A phenylalanine in a loop of Lectin D, a protein from Penaeus shrimp, marked the site addressed by this 93-residue minibinder. Beside it lay a glutamate and a group of aromatic residues on a helix. Every structure and every conclusion about binding here came from computational prediction, not measurement.

Target sequence: MALSLLLFVLGASTFATVDAACDLPFKVIGGRCFLVENFAKGAWADTNHWCGYYGATLAKLDDASVFAALVQEIKDSGISETFFWIGASDSAAEGNWVWLDGTPVAMGTPFWSLTGSSCTVQEPKGGTGQNCAALHPKRSYYFDDIGCTTQAGAICEKI

Starting binder: MVLKKFLGPVEAKGKKSFYVVMLFESEKGVAVIVEKFPADEKKSGQEGVSVELPKKYLKHAEKLLKKLEKLIKNPNLSKKEVLKEIEKFAKKL

Here is the predicted structure of the unmutated complex.
Amino acid sequence: MALSLLLFVLGASTFATVDAACDLPFKVIGGRCFLVENFAKGAWADTNHWCGYYGATLAKLDDASVFAALVQEIKDSGISETFFWIGASDSAAEGNWVWLDGTPVAMGTPFWSLTGSSCTVQEPKGGTGQNCAALHPKRSYYFDDIGCTTQAGAICEKI
Amino acid sequence: MVLKKFLGPVEAKGKKSFYVVMLFESEKGVAVIVEKFPADEKKSGQEGVSVELPKKYLKHAEKLLKKLEKLIKNPNLSKKEVLKEIEKFAKKL
Repeated sequence: MALSLLLFVLGASTFATVDAACDLPFKVIGGRCFLVENFAKGAWADTNHWCGYYGATLAKLDDASVFAALVQEIKDSGISETFFWIGASDSAAEGNWVWLDGTPVAMGTPFWSLTGSSCTVQEPKGGTGQNCAALHPKRSYYFDDIGCTTQAGAICEKI
Repeated sequence: MVLKKFLGPVEAKGKKSFYVVMLFESEKGVAVIVEKFPADEKKSGQEGVSVELPKKYLKHAEKLLKKLEKLIKNPNLSKKEVLKEIEKFAKKL
């Protein structure tokens, strides 16, 4: 089945030939398929479940150029500022940040924000109460660790 | 809130938009959310309208969801028509 004919249907379930097209309402951003959920808000686990209704998960932002493209899209879209959940947590082992697929999250720049009065405090710095990662709207949408029950939007990525 | 029901996405004819309707439930309440997504490949984000109610109104929210399910399948659907239906529903509570 040709890629352009793979409408909403999971029609073939499968394995779309990846060309730079995404099933609506997902958009091609940085060569991957994302949906920016900016209206419905929920906790980290809830938003991951919502992504599942689209056949997606919370995003794995493991590539700096893809991350930069996504952030630029959010800024250019004119949507109201909000935190956006992404698919990283350290709930299983504090300080050990992993994506939903279990692979390690890259620490430091360019993904995680710097904070503090001189921008010298490297995120993530939270303790056992801040175990989920979000894009922080007041820190140029760099990653920040926040409490997993915070009501936030979500970045869904097509699996 | 736990997502209990998900309808869509359904393309609105002539508008290059998609609608999704969601029913959420928690111990404290229920919500029905309608989101309109741009179909334009260069635009992200969506607009939405929500109705949030005490949990005792779950069956009312389910009726609203069934009405919205029919509306979002209408090829001539507009955002105004969706909002009008939500407003009518809210007035009856």

Each variant was compared with the parent sequence, meaning the best design up to that point.

The first edit was M22R, in the binder's second strand, where methionine had only grazed target A40. It made predicted binding weaker. Arginine formed a salt bridge with target E37, but the binder shifted, gaining contacts with target A40 and P25 while loosening its hold on Y53 and Y54. Binder E35 also lost a hydrogen bond. In this background, the bridge apparently did not repay those losses.

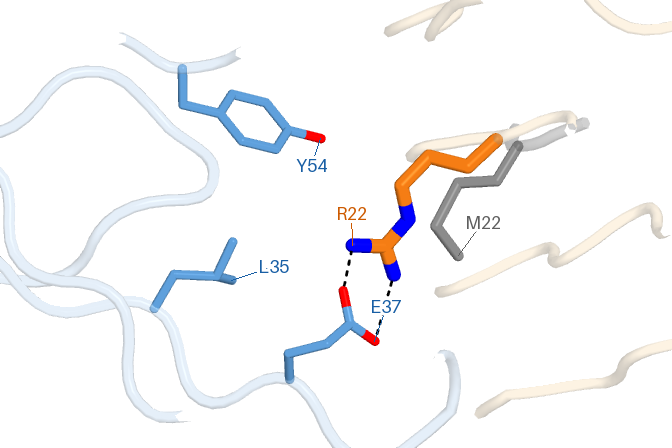
M22R near target L35, E37 and Y54, with the old binder laid onto the new pose, the old side chain gray, the new one orange and target residues blue. These views use one predicted model apiece and draw its polar contacts as dashes; the text goes by what most predictions agree on, which may be fewer bonds.

E35F altered the third strand. Binder E35 had rested against target F39 and hydrogen-bonded to the backbone of target A40, despite lying near the like charge of target E37. The variant was predicted to bind far more loosely than the parent sequence. It could not be placed reliably on the target, perhaps because the ring was too bulky and could not make the hydrogen bond.

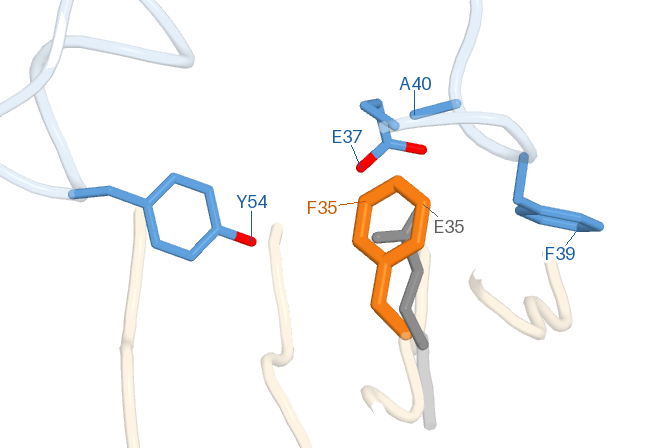
E35F laid onto the earlier design's pose, with target E37, F39, A40 and Y54.

E35H put a smaller, polar ring in place of that same glutamate beside target F39. In silico, it looked like a major downgrade. Again no dependable binding arrangement emerged, suggesting that polarity did not make a ring acceptable here.

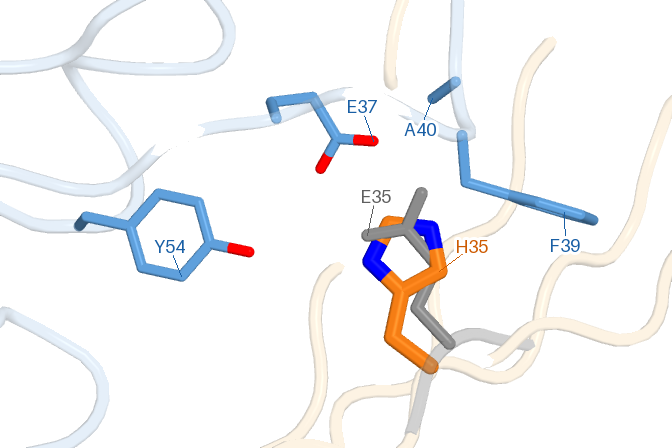
E35H with target E37, F39, A40 and Y54.

E35V exchanged the glutamate for a short, branched side chain. This weakened modelled binding, though less than the rings had. Valine kept the contact with target F39 but made no hydrogen bond to A40. Glutamate's reach and polarity seemed to be worth more than relief from the charge repulsion.

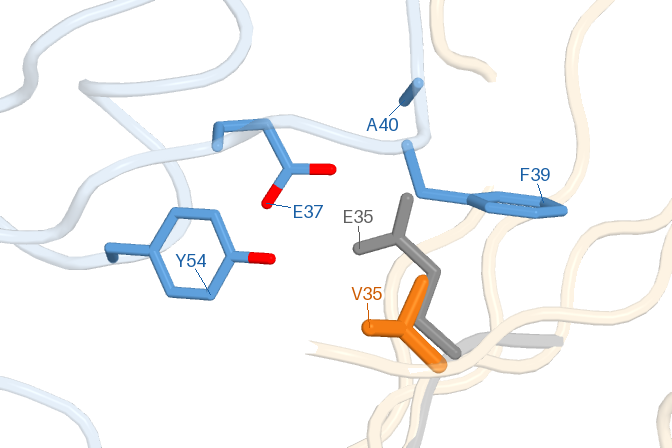
E35V with target E37, F39, A40 and Y54.

F37Y added a hydroxyl to a third-strand ring that had lain against target P25 and L35. The variant was predicted to bind more tightly and became the parent sequence. Tyrosine kept the P25 contact, while binder M1, P9 and K43 gained contacts with target W50, L24 and S77, respectively. However, binder E35 and Q46 lost hydrogen bonds to target A40 and E37. The hydroxyl had no evident partner, so the benefit may have come from a subtle resettling of the interface.

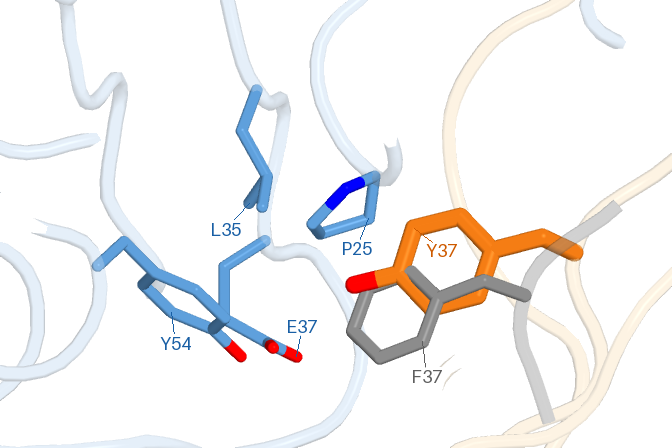
F37Y with target P25, L35, E37 and Y54.

E41P changed a binder loop residue that had brushed target K27 and E73. The computed result was a large downgrade. Proline stayed marginally in touch with K27, but binder K43 lost its contact with target S77, and binder S44 no longer nestled against target V36 and E73. Proline restricts the backbone and may, in this background, have held the loop in a less suitable shape.

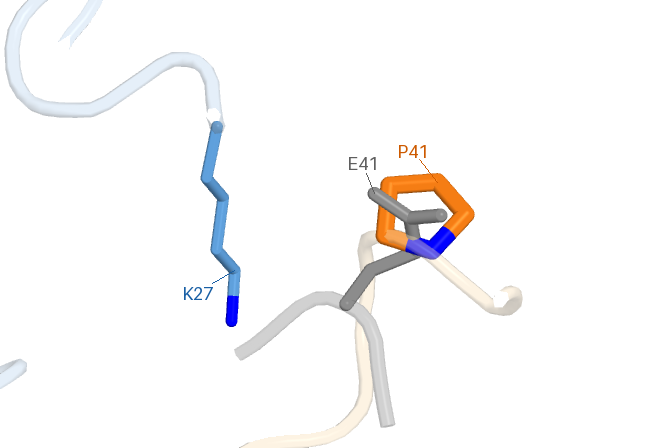
E41P with target K27.

K4V replaced a first-strand lysine that had only skimmed target Y53. It made predicted binding much weaker. Valine skimmed Y53 too, and binder K43 lost its contact with target S77, but these small differences did not explain so large a drop.

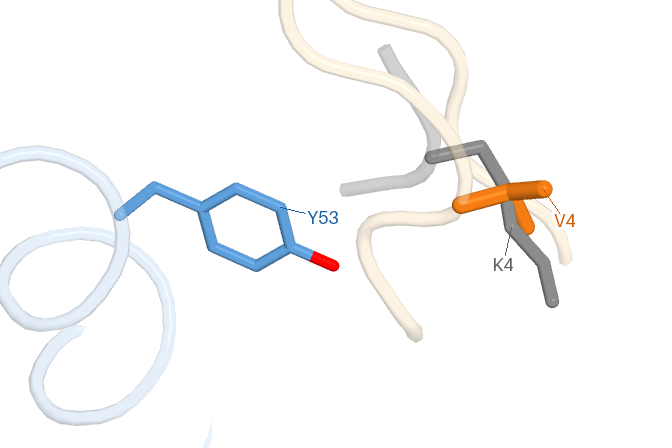
K4V with target Y53.

G48L added a side chain in the fourth strand, where glycine had made glancing contact with target F39. The variant was expected to bind far more loosely, and its position on the target was uncertain. Glycine probably left room that leucine filled, or allowed a backbone shape that leucine could not adopt.

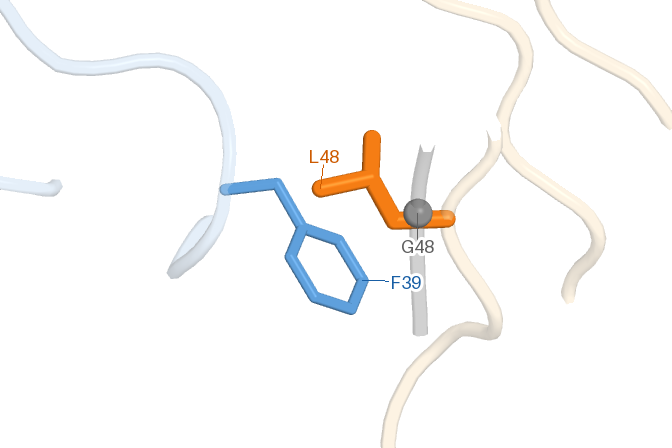
G48L with target F39.

Q46Y replaced a binder loop glutamine that had hydrogen-bonded to the target backbone at V36, N38 and F39 and leaned on target E37. In the model, this was a severe downgrade. Tyrosine lay against V36 and N38 but retained only the V36 hydrogen bond, and contacts with target L24, P25 and S77 disappeared elsewhere. A slim amide that both donates and accepts hydrogen bonds probably suited this exposed backbone better than a ring.

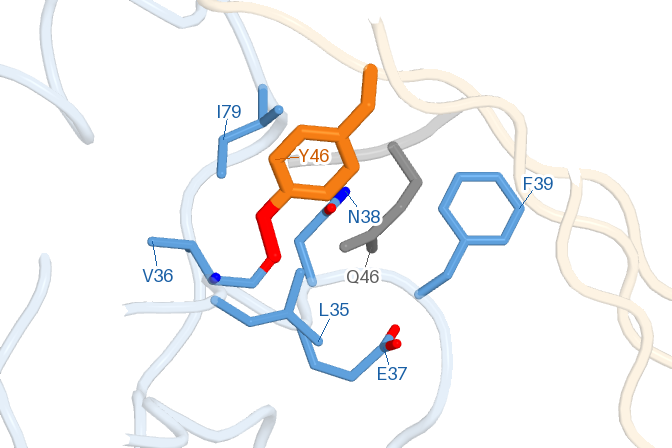
Q46Y with target L35, V36, E37, N38, F39 and I79.

L3I altered a leucine near the binder's N-terminus that had sat against target W50 and Y53, with a backbone hydrogen bond to Y53. It reduced predicted affinity. Isoleucine touched both rings but lost the hydrogen bond. Binder V20 gained target Y54, while contacts with target L24, V36 and S77 fell away. Branching closer to the backbone may have disturbed the fit.

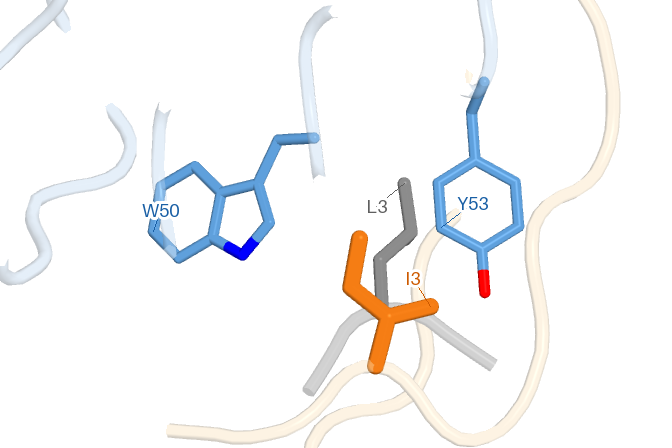
L3I with target W50 and Y53.

P9K/M22R/E41P combined a first-strand edit with two seen earlier. Binder P9 had rested on target L24, M22 had grazed target E37, A40 and Y54, and E41 had brushed target K27 and E73. The variant was predicted to bind more tightly, and all three edits entered the parent sequence.

In a shifted pose, binder K9 lay against target Y54, R22 formed a salt bridge with target E37, and P41 made a backbone hydrogen bond to target K27. Binder L3 traded target Y53 for A40, K13 reached target L24, and S44 reached target D76, while M1 lost its hydrogen bonds. M22R and E41P had each fared poorly alone, so their effects probably depended on context, but no single edit could be credited.

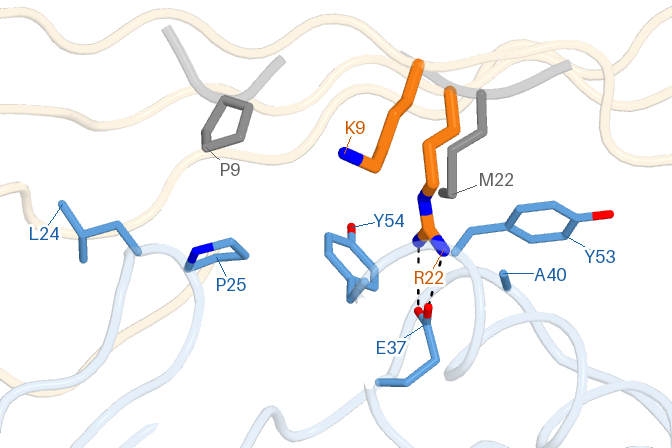
The M22R and P9K edits with target L24, P25, E37, A40, Y53 and Y54.

E11D shortened a first-strand glutamate at the fringe of target L24, P25 and Y54. In silico, it looked like a wash and was not kept. Aspartate made no lasting contact with the target, implying that the original light touches contributed little.

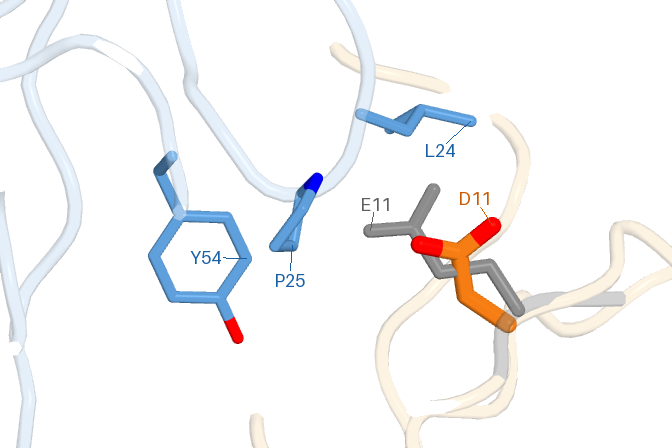
E11D with target L24, P25 and Y54.

R22T removed the binder arginine that paired with target E37. It left predicted binding about the same, and the parent sequence kept arginine. Threonine had no stable contact with the target, so the salt bridge appeared dispensable, possibly because the cost of shedding water offset the attraction.

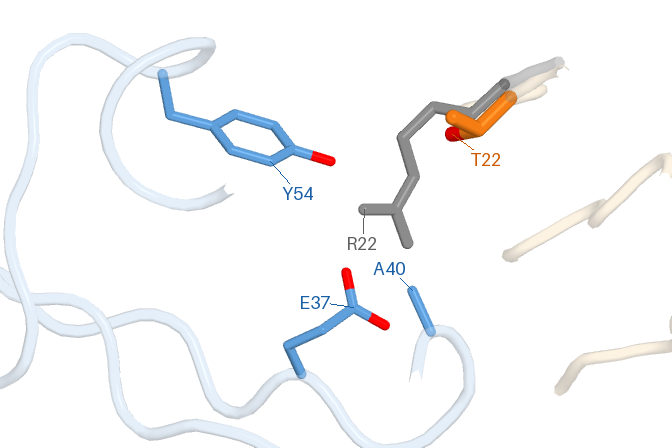
R22T with target E37, A40 and Y54.

K13E reversed the charge of a first-strand lysine that had lain against target L24. The variant was expected to bind more tightly and became the parent sequence. Glutamate only grazed L24, and no new interaction accounted for the gain. An altered charge balance on the lysine-rich binder was one possibility.

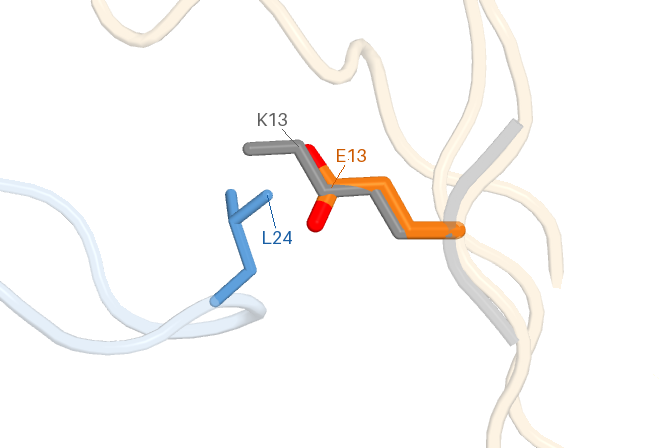
K13E with target L24.

Q46Y was then tried in the shifted pose, where the binder's glutamine hydrogen-bonded to the backbone of target V36, touched target F39 and I79, and shared a backbone hydrogen bond with target S77. The computed outcome was again a large downgrade. Tyrosine contacted target V36, F39, S77 and I79 and hydrogen-bonded to E73, but lost the bonds to V36 and S77. Broader packing seemed a poor substitute for bonding to the target backbone.

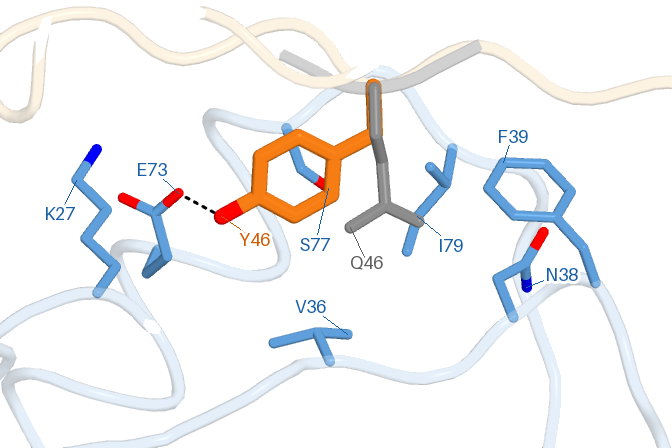
Q46Y with target K27, V36, N38, F39, E73, S77 and I79.

E35K/A39V/E47Y changed binder E35, which lay against target F39 near E37, along with binder A39 and E47, which had lightly touched target L24 and F39, respectively. Together the edits weakened modelled binding. Binder K35 kept F39 and hydrogen-bonded to target N38, binder V39 and E13 settled against target L24, and Y47 found no consistent partner. Binder Q46 lost its V36 hydrogen bond and its F39 contact, a plausible cost that could not be assigned to any one edit.

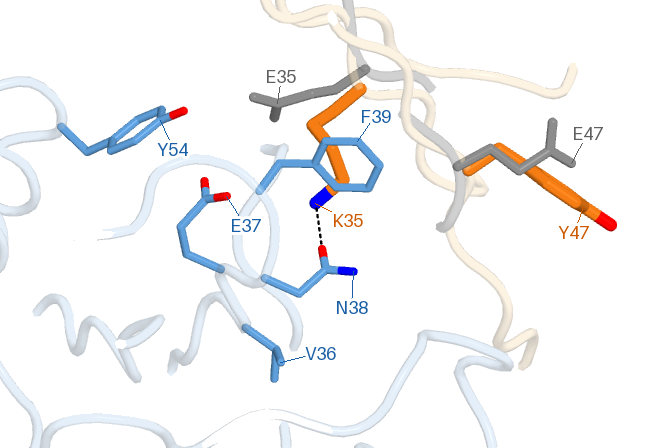
The E35K and E47Y edits with target V36, E37, N38, F39 and Y54.

E13D/F18A/Q46F changed binder E13 at the edge of target L24, F18 against target L24 and P25, and Q46 with its bonds to target V36 and S77. The variant was predicted to bind far more loosely. The pose moved, D13 lost touch with the target, and A18 scarcely reached L24, although binder V20 and Y37 moved against it. Binder F46 contacted target V36, S77 and I79 and made backbone hydrogen bonds to S77 and G78, but the V36 bond was gone, as was the bond from binder S44 to target E73. Both the loss of the F18 ring and the loss of the Q46 amide could have contributed.

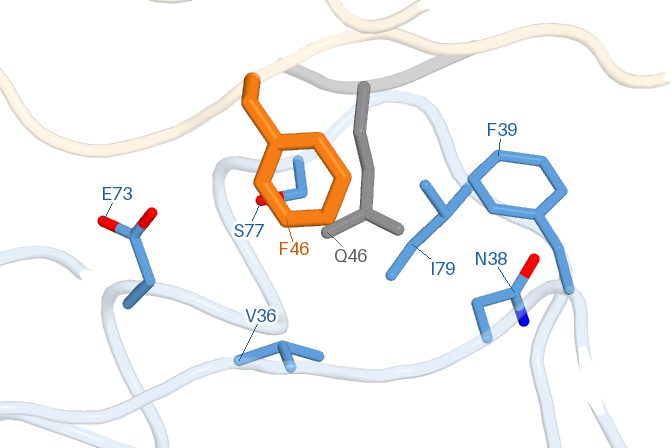
The Q46F edit with target V36, N38, F39, E73, S77 and I79.

The best design overall carried P9K/K13E/M22R/F37Y/E41P. It was predicted to bind far better than the starting binder, with a confidently modelled interface.

Final binder: MVLKKFLGKVEAEGKKSFYVVRLFESEKGVAVIVEKYPADPKKSGQEGVSVELPKKYLKHAEKLLKKLEKLIKNPNLSKKEVLKEIEKFAKKL

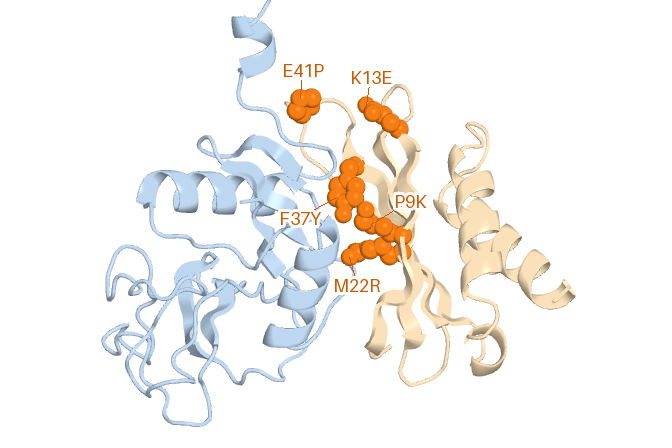
The final complex, with the target pale blue, the binder pale orange and side chains that differ from the start shown as orange spheres.

The predictions favored a binder that covered the target's nonpolar patches while hydrogen-bonding to its exposed backbone. Around target F39, that meant glutamine at binder position 46, bonded to V36, with glycine at 48, glutamate at 35 and I33 alongside. Binder L3 and F24 covered target A40 and W50, and F6 and K9 met target Y53 and Y54. Binder F18, V20 and Y37 covered the target's L24, P25 and L35 patch, with tyrosine preferred to phenylalanine at 37. Binder P41, K43 and S44 held target K27, E73 and D76, though proline was favored only in combination.

Away from the main contacts, the predictions preferred glutamate to lysine at binder position 13 and lysine to valine at 4, for unclear reasons. They argued against rings at 35 and 46, leucine at 48 and isoleucine at 3. They also gave little reason to pursue target E37 with a positive charge, since the salt bridge appeared optional and the nearby binder glutamate outperformed every replacement tried.